# A nanobody against a Trichoderma stress-response A/B barrel protein

The nanobody covers a patch of the Trichoderma stress-response A/B barrel domain-containing protein where helices meet a β-strand and neighbouring loops, a surface that mixes hydrophobic and charged side chains. All structures and outcomes here are computed predictions, untested by experiment.

Target: MSITHLILVAFKPEAEAEAVRKVCSGVLALKDNCLTADTKTPYIKSITGGINSSPEGFTNGYTYAFVVEFNSTEDRDYYVKQDTAHRSLVDGALPYIQQLCIVDYTPGVF

Starting binder: QVKLQESGGGLVQPGESLTLSCAVSVRSFSEYILGWYRQAPGKQREMVASIGAKRKTIYLDSVKGRFTVSRDNTKNTVKLQMNSLKPEDTAIYYCNAALLSYDIFRNYWGQGTQVTVSS

Predicted complex (target, then binder):
Amino acid sequence: MSITHLILVAFKPEAEAEAVRKVCSGVLALKDNCLTADTKTPYIKSITGGINSSPEGFTNGYTYAFVVEFNSTEDRDYYVKQDTAHRSLVDGALPYIQQLCIVDYTPGVF
Amino acid sequence: QVKLQESGGGLVQPGESLTLSCAVSVRSFSEYILGWYRQAPGKQREMVASIGAKRKTIYLDSVKGRFTVSRDNTKNTVKLQMNSLKPEDTAIYYCNAALLSYDIFRNYWGQGTQVTVSS
């Protein structure tokens, strides 16, 4: 069962542009760096992301978004709970994060 | 109730040293990423140093080699050793503790301690 994992991020105002760019590049690189525990093969279906360019007043201060697609709930659960490449990225990014909002859904399920 | 309490600030001469300390009253302190930030009058707050749960450190370029961040997981403290202080280091220094796991995000700030280096 396919899972869409949406991450909204507001970086701290003091985060330097270079640090923010490195965090963003690191997130995109997880497509290649996140590997299954047993066969050491990539399991993330896709990652996209960018600056929040919404002109509407409903952003709640979030300035960046990322979308991670998984082929299964098992892959998503491994990613969030166990994957060490993901954990390492999070640990490096956390000093720069002001706010975070995460939403997961199965496409087409309402 | 979570409290972060900084201490060790004061007035010093250029070239002198200070040690800042922050007592952090959180559960699972060893899991937190800890940091020191500073804000000078009229300037934006900036990260000075950060130390992770596995003790990986990040430093602002202008303090690298002069400042050292460390943590004591038994006393729930984070320290900033500031050597070779310069007038440009004058600021309010803030302690920060942050945690992100799969179902928990925490981001706590102290009230700040003044460091003044005479010009």

Initially, the binder's Ile33, Ala98, Leu100 and Phe105 surround target Leu94, while its framework meets target Lys12 to Glu14, Pro95 and Tyr96. Each candidate is built on and compared with the incumbent, the best design so far. Residues belong to the binder unless marked as the target's.

## Gly52→Thr

Gly52→Thr in CDR2 is predicted to be neutral, and the incumbent stays. Glycine has no steady contact and threonine only grazes target Asp91, probably too little to matter.

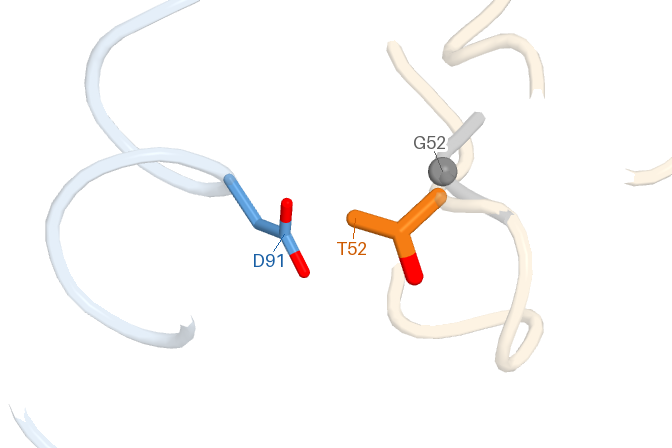
Gly52→Thr beside target Asp91, with the old side chain gray, the new one orange and the target's residues blue. Only one of the repeated predictions is pictured each time, with dashes for its possible hydrogen bonds; the text follows the consensus of the predictions, so the two can differ.

## Ile33→Met

With Ile33→Met in CDR1, the candidate is predicted to bind better and becomes the incumbent. Isoleucine lies against target Asp91 and Leu94, whereas methionine covers target Leu94 and Pro95, plausibly a better match for a nonpolar side chain.

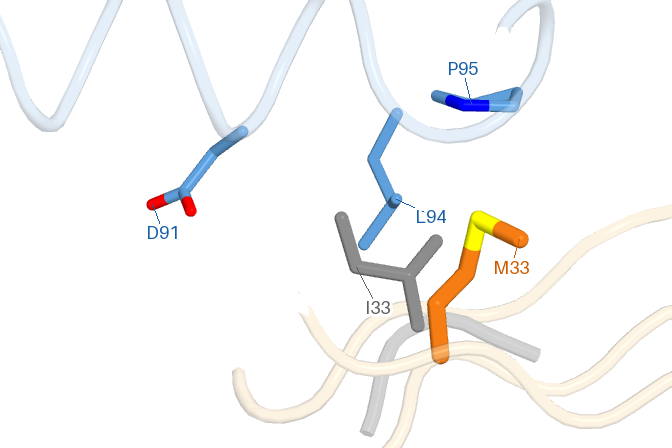
Ile33→Met with target Asp91, Leu94 and Pro95.

## Asn107→Leu

Asn107→Leu in CDR3 is predicted to be deleterious and is dropped. Leucine cannot make asparagine's hydrogen bond to the backbone of target Gln98 and rests on target Leu94 instead. The binder shifts, taking Met33 off target Leu94 and Pro95 and breaking the hydrogen bond from Tyr37 to target Lys12.

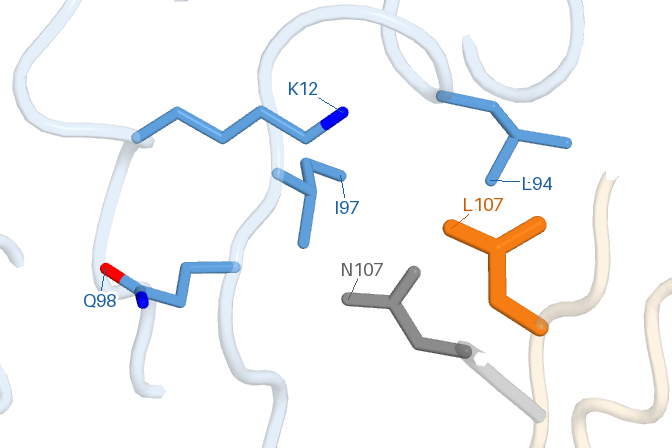
Asn107→Leu with target Lys12, Leu94, Ile97 and Gln98.

## Leu99→Val/Leu100→Val

The CDR3 pair Leu99→Val/Leu100→Val is predicted to destabilize the complex greatly and is discarded. Leu99 only brushes target Leu94, but Leu100 nestles among target Val90, Leu94 and Leu100. The shorter valine may not fill that space, though the candidate has no reliable pose to show this.

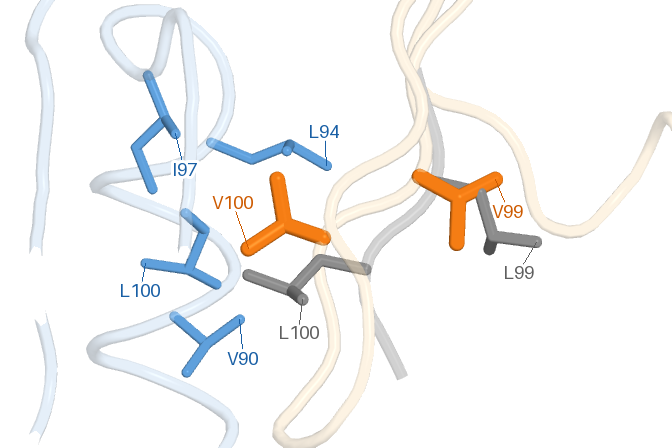
Leu99→Val/Leu100→Val laid onto the incumbent's pose, with target Val90, Leu94, Ile97 and Leu100.

## Met33→Thr/Asn96→Ser

Met33→Thr/Asn96→Ser is predicted to be beneficial, and both mutations carry forward. Thr33 keeps target Leu94 but releases target Pro95, and Ser96, at the base of CDR3, loses asparagine's hydrogen bond to target Lys12. New contacts, from Ser50 to target Pro95 and from Phe105 to target Leu94, may outweigh these losses. Neither mutation can be credited alone.

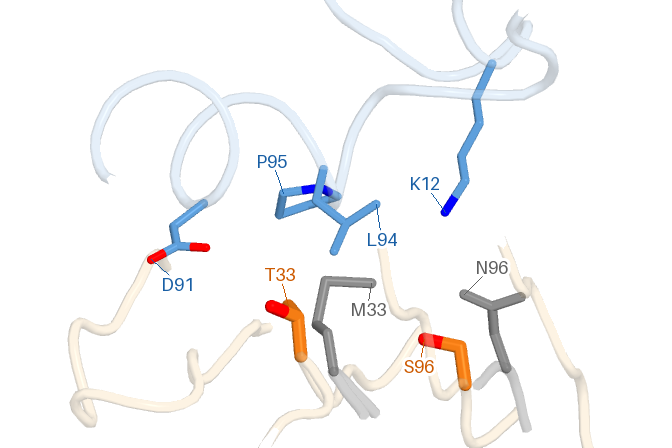
Met33→Thr/Asn96→Ser with target Lys12, Asp91, Leu94 and Pro95.

## Ala98→Val/Tyr102→Glu

The candidate with Ala98→Val/Tyr102→Glu in CDR3 is predicted to bind far worse and is set aside. In the incumbent, Ala98 touches target Leu94 and Tyr102 leans on target Val80 and Lys81. The candidate docks differently, with Val98 on target Gly92 and Glu102 forming a salt bridge to target Arg21 and hydrogen bonds to target Ser25. These apparently cannot replace the original fit.

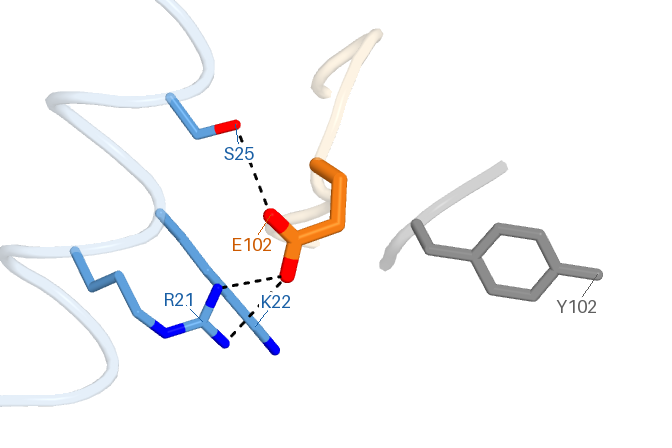
Tyr102→Glu with target Arg21, Lys22 and Ser25, the old binder laid onto the new pose.

## Ser50→Pro

Ser50→Pro in CDR2 is predicted to be strongly deleterious and is not kept. Both residues touch target Pro95, which Met47 now also reaches, while Phe105 loses target Gln99. Such small changes do not explain the result; proline, lacking a backbone NH, may disturb the binder's own strand.

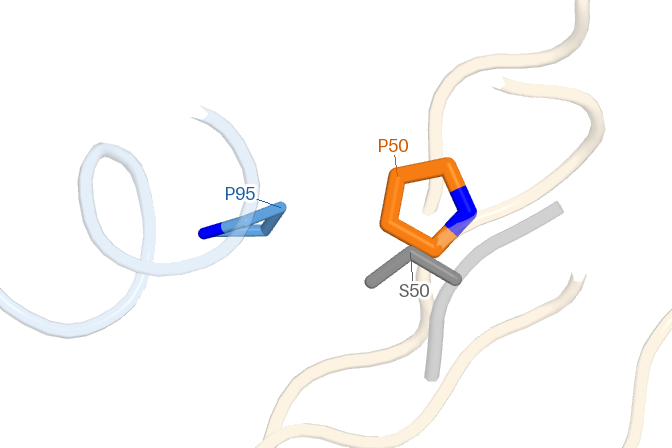
Ser50→Pro beside target Pro95.

## Gly52→Thr/Tyr102→Asp

Worse binding is predicted for Gly52→Thr/Tyr102→Asp, so the incumbent stands. Thr52 gains target Asp91, but Asp102 gives up tyrosine's contact with target Val80 and Lys81. Tyr37, Ser50 and Leu100 also come away from target Glu14, Pro95 and Leu94, respectively, and this wider loosening may account for the loss.

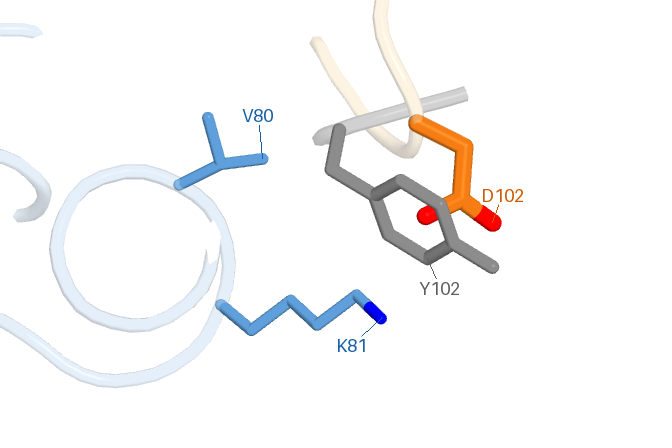
Tyr102→Asp with target Val80 and Lys81.

## Gly52→Thr/Ser96→Asn/Asn107→Leu

Gly52→Thr/Ser96→Asn/Asn107→Leu is predicted to stabilize the complex and gives the new incumbent. Thr52 and the restored Asn96 lightly touch target Asp91 and Lys12, respectively. Position 107 trades a hydrogen bond to the backbone of target Ile97 for packing against target Lys12 and Gln98, and Trp109 also meets that lysine. This candidate differs from the earlier Asn107→Leu candidate only by Thr33 and Thr52, which suggests that the leucine's value depends on its surroundings.

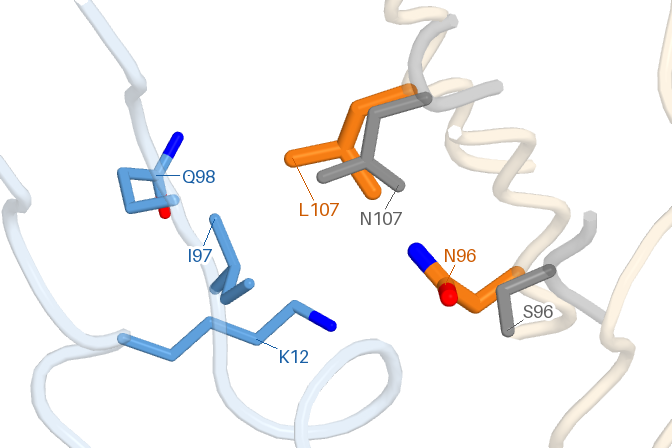
Ser96→Asn/Asn107→Leu with target Lys12, Ile97 and Gln98.

## Ser101→Gln/Tyr102→Asp

The CDR3 mutations Ser101→Gln/Tyr102→Asp are together predicted to be beneficial and are adopted. Gln101 loses serine's faint contact with target Arg87, and Asp102 merely skims target Val80 and Lys81. Elsewhere, Thr33 gains target Pro95, Gln44 and Arg45 replace Tyr37 against target Glu14, and hydrogen bonds to target Lys12 and Arg87 disappear. This mixed exchange does not clearly explain the gain.

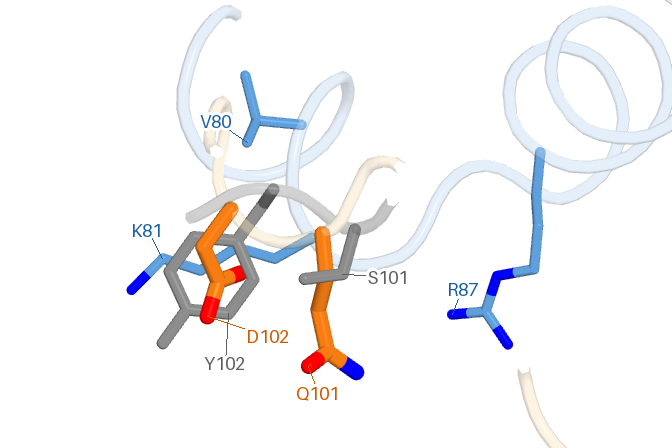
Ser101→Gln/Tyr102→Asp with target Val80, Lys81 and Arg87.

## Leu99→Gly/Asp103→Val

Leu99→Gly/Asp103→Val in CDR3 is predicted to destabilize the complex severely and is rejected. Position 99 still grazes target Leu94. Val103 keeps target Ile102, loses target Val80 and removes a negative charge near target Asp104. The contacts hardly explain so large a drop, but glycine may make the loop too flexible.

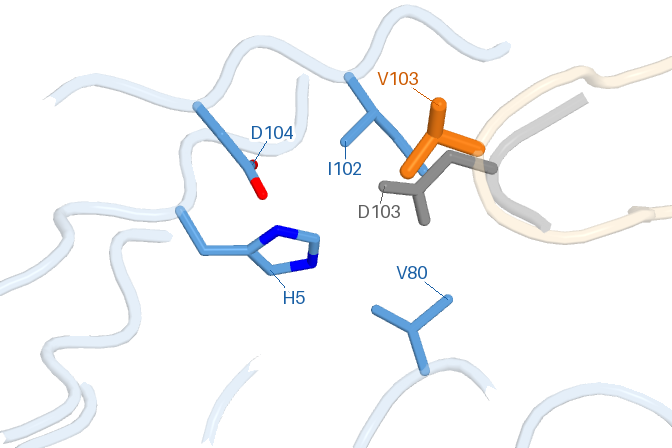
Asp103→Val with target His5, Val80, Ile102 and Asp104.

## Lys54→Ser/Asp103→Ser

Predicted binding is essentially unchanged by Lys54→Ser/Asp103→Ser, and the incumbent remains. Position 54 in CDR2 has no steady contact either way. Ser103 holds target Ile102 but not target Val80, a loss that may offset any relief of repulsion from target Asp104.

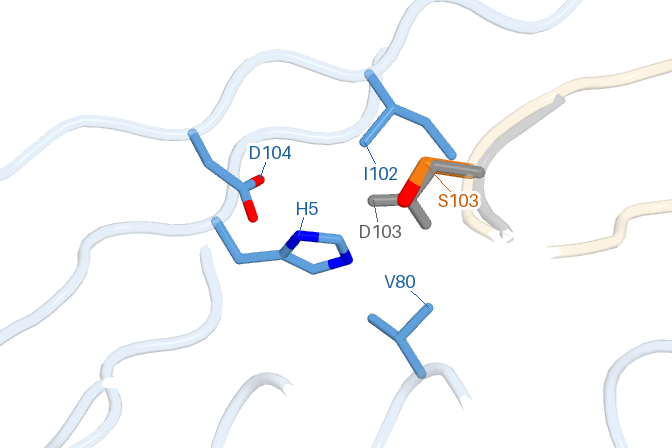
Asp103→Ser with target His5, Val80, Ile102 and Asp104.

## Ala98→Gln/Asp103→Ser

Ala98→Gln/Asp103→Ser is predicted to be highly deleterious and is dropped. No dependable pose emerges. Since Ser103 is tolerated in the previous candidate, suspicion falls on Gln98, probably too large and polar for alanine's place against target Leu94.

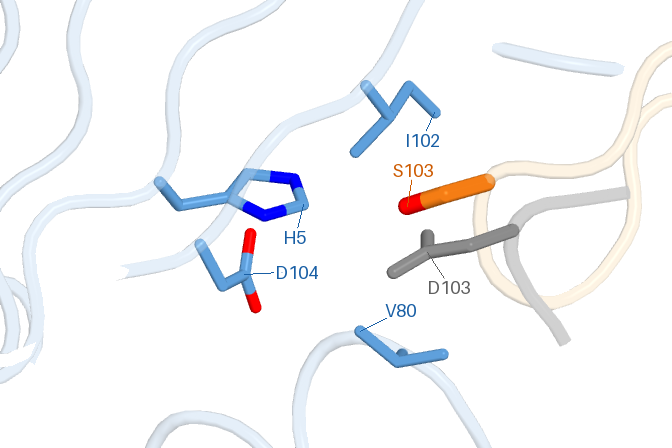
Asp103→Ser laid onto the incumbent's pose, with target His5, Val80, Ile102 and Asp104.

## Asn96→Tyr/Leu100→Val/Asp103→Lys

With Asn96→Tyr/Leu100→Val/Asp103→Lys, the candidate is predicted to bind much worse and is discarded. In the incumbent, Asn96 brushes target Lys12, Leu100 sits against target Val90, Leu100 and Ile102, and Asp103 lies near target Asp104. Lysine could in principle pair with that aspartate, but the candidate's placement is uncertain. Val100 again accompanies a large loss without being isolated as its cause.

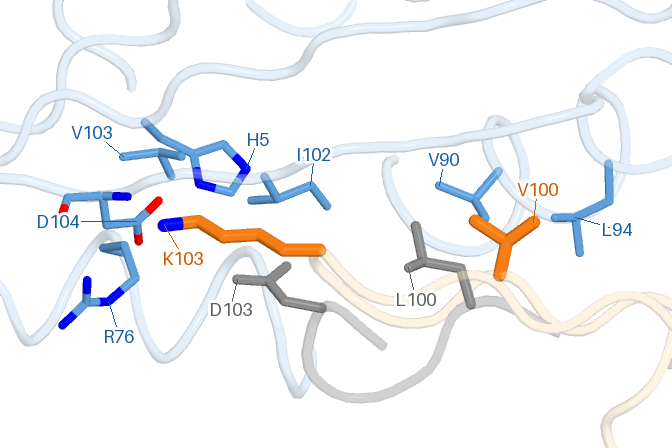
Leu100→Val/Asp103→Lys laid onto the incumbent's pose, with target residues including Val90, Leu94, Ile102 and Asp104.

## Phe105→Tyr/Leu107→Val

A far less stable complex is predicted for Phe105→Tyr/Leu107→Val in CDR3, so neither mutation is kept. Phe105 lies across target Leu94 and Ile97 through Leu100, and Leu107 touches target Gln98. A hydroxyl may be costly to bury there, or valine may fall short; without a trustworthy pose, either remains possible.

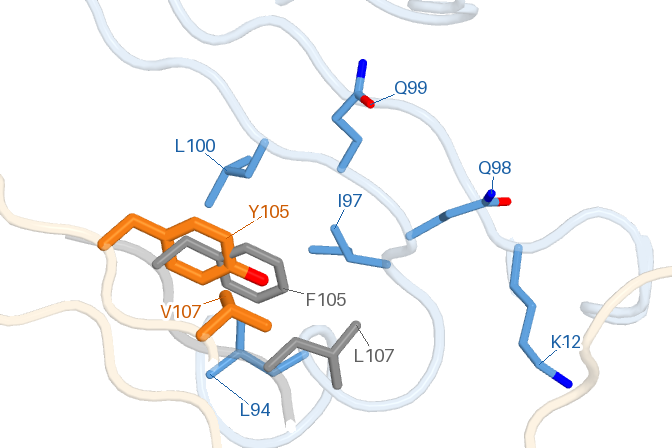
Phe105→Tyr/Leu107→Val with target Lys12, Leu94 and Ile97 through Leu100.

## Ser50→Lys

Ser50→Lys is predicted to be very deleterious, leaving the incumbent in place. Serine fits against target Pro95, whereas the lysine candidate cannot be placed reliably. A long, charged side chain probably lacks room here.

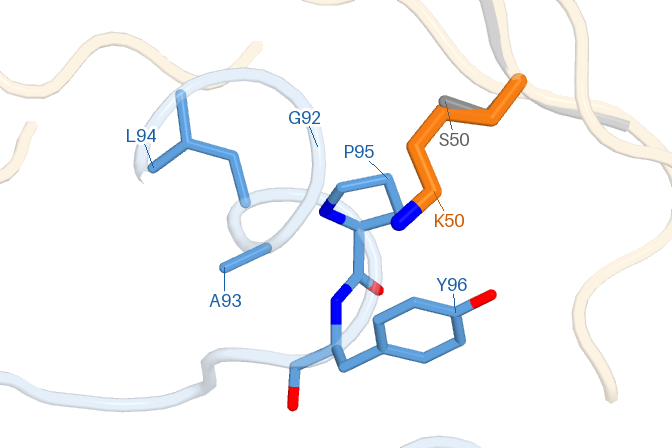
Ser50→Lys laid onto the incumbent's pose, with target Gly92 through Tyr96.

## Lys56→Arg

Lys56→Arg in CDR2 is predicted to destabilize the complex sharply and is rejected. Neither residue makes steady contact, yet the binder shifts, pulling Gln44 and Arg45 off target Glu14 and Met47 off target Tyr96. The contacts do not reveal why this conservative mutation moves it.

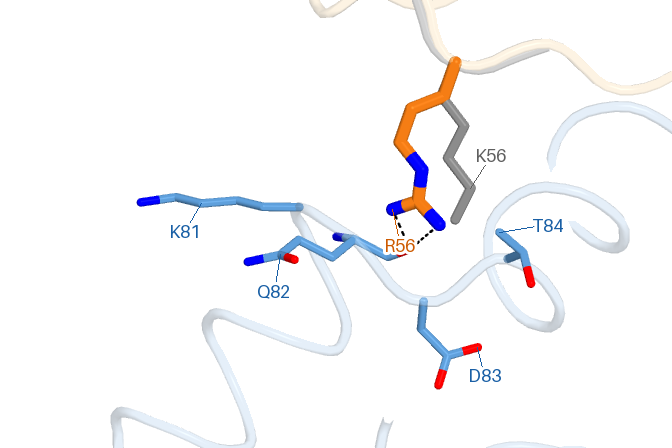
Lys56→Arg with target Lys81 through Thr84, the old binder laid onto the new pose.

## Thr52→Ser/Lys54→Ser

Thr52→Ser/Lys54→Ser is predicted to be neutral and is not adopted. Ser52 retains threonine's contact with target Asp91, which Ser54 now grazes, and Tyr37 regains target Lys12 and Glu14. Threonine's methyl group seems dispensable.

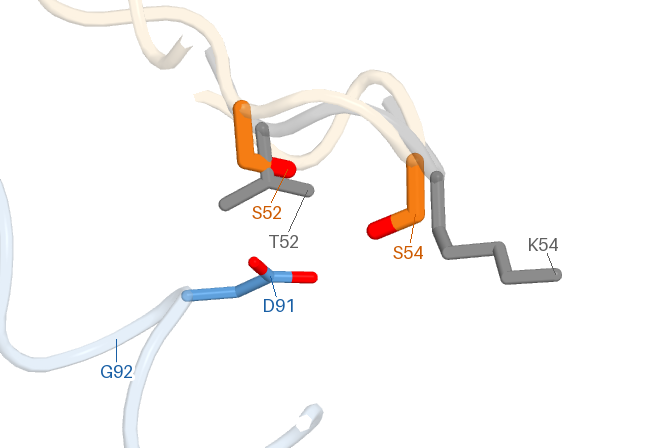
Thr52→Ser/Lys54→Ser with target Asp91 and Gly92.

## Ile33→Thr/Gly52→Thr/Ser101→Gln/Tyr102→Asp/Asn107→Leu

The best design overall carries these five mutations. It is predicted to bind far better than the starting nanobody, with a confidently modelled interface.

Final binder: QVKLQESGGGLVQPGESLTLSCAVSVRSFSEYTLGWYRQAPGKQREMVASITAKRKTIYLDSVKGRFTVSRDNTKNTVKLQMNSLKPEDTAIYYCNAALLQDDIFRLYWGQGTQVTVSS

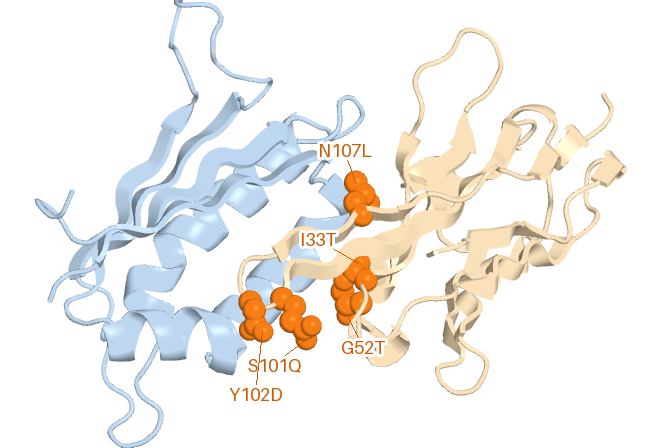
The final complex, with the target pale blue, the binder pale orange and the side chains that differ from the start as orange spheres.

## What this target wants from a binder

The predictions favor a hydrophobic CDR3 core on the target's helix and strand: a small Ala98 against target Leu94, a full-length Leu100 against target Val90, Leu100 and Ile102, and the nonpolar ring of Phe105 between target Leu94 and Ile97 through Leu100.

Around this core, they favor compact polar residues. Thr33 covers target Leu94 and Pro95 and hydrogen-bonds to the backbone of target Asp91, Ser50 meets target Pro95, and threonine or serine at 52 touches target Asp91. The framework holds the flank, with Tyr37 and Trp109 on target Lys12, Gln44 and a salt-bridging Arg45 on target Glu14, and Met47 on target Tyr96. Asp102 and Leu107 appear in both improved and worsened candidates, so they need judging in context.

The predictions argue against proline or lysine at 50 and arginine at 56. On the weaker evidence of combined mutations, they also disfavor enlarging Ala98, shortening Leu99 or Leu100, and pairing Tyr105 with Val107.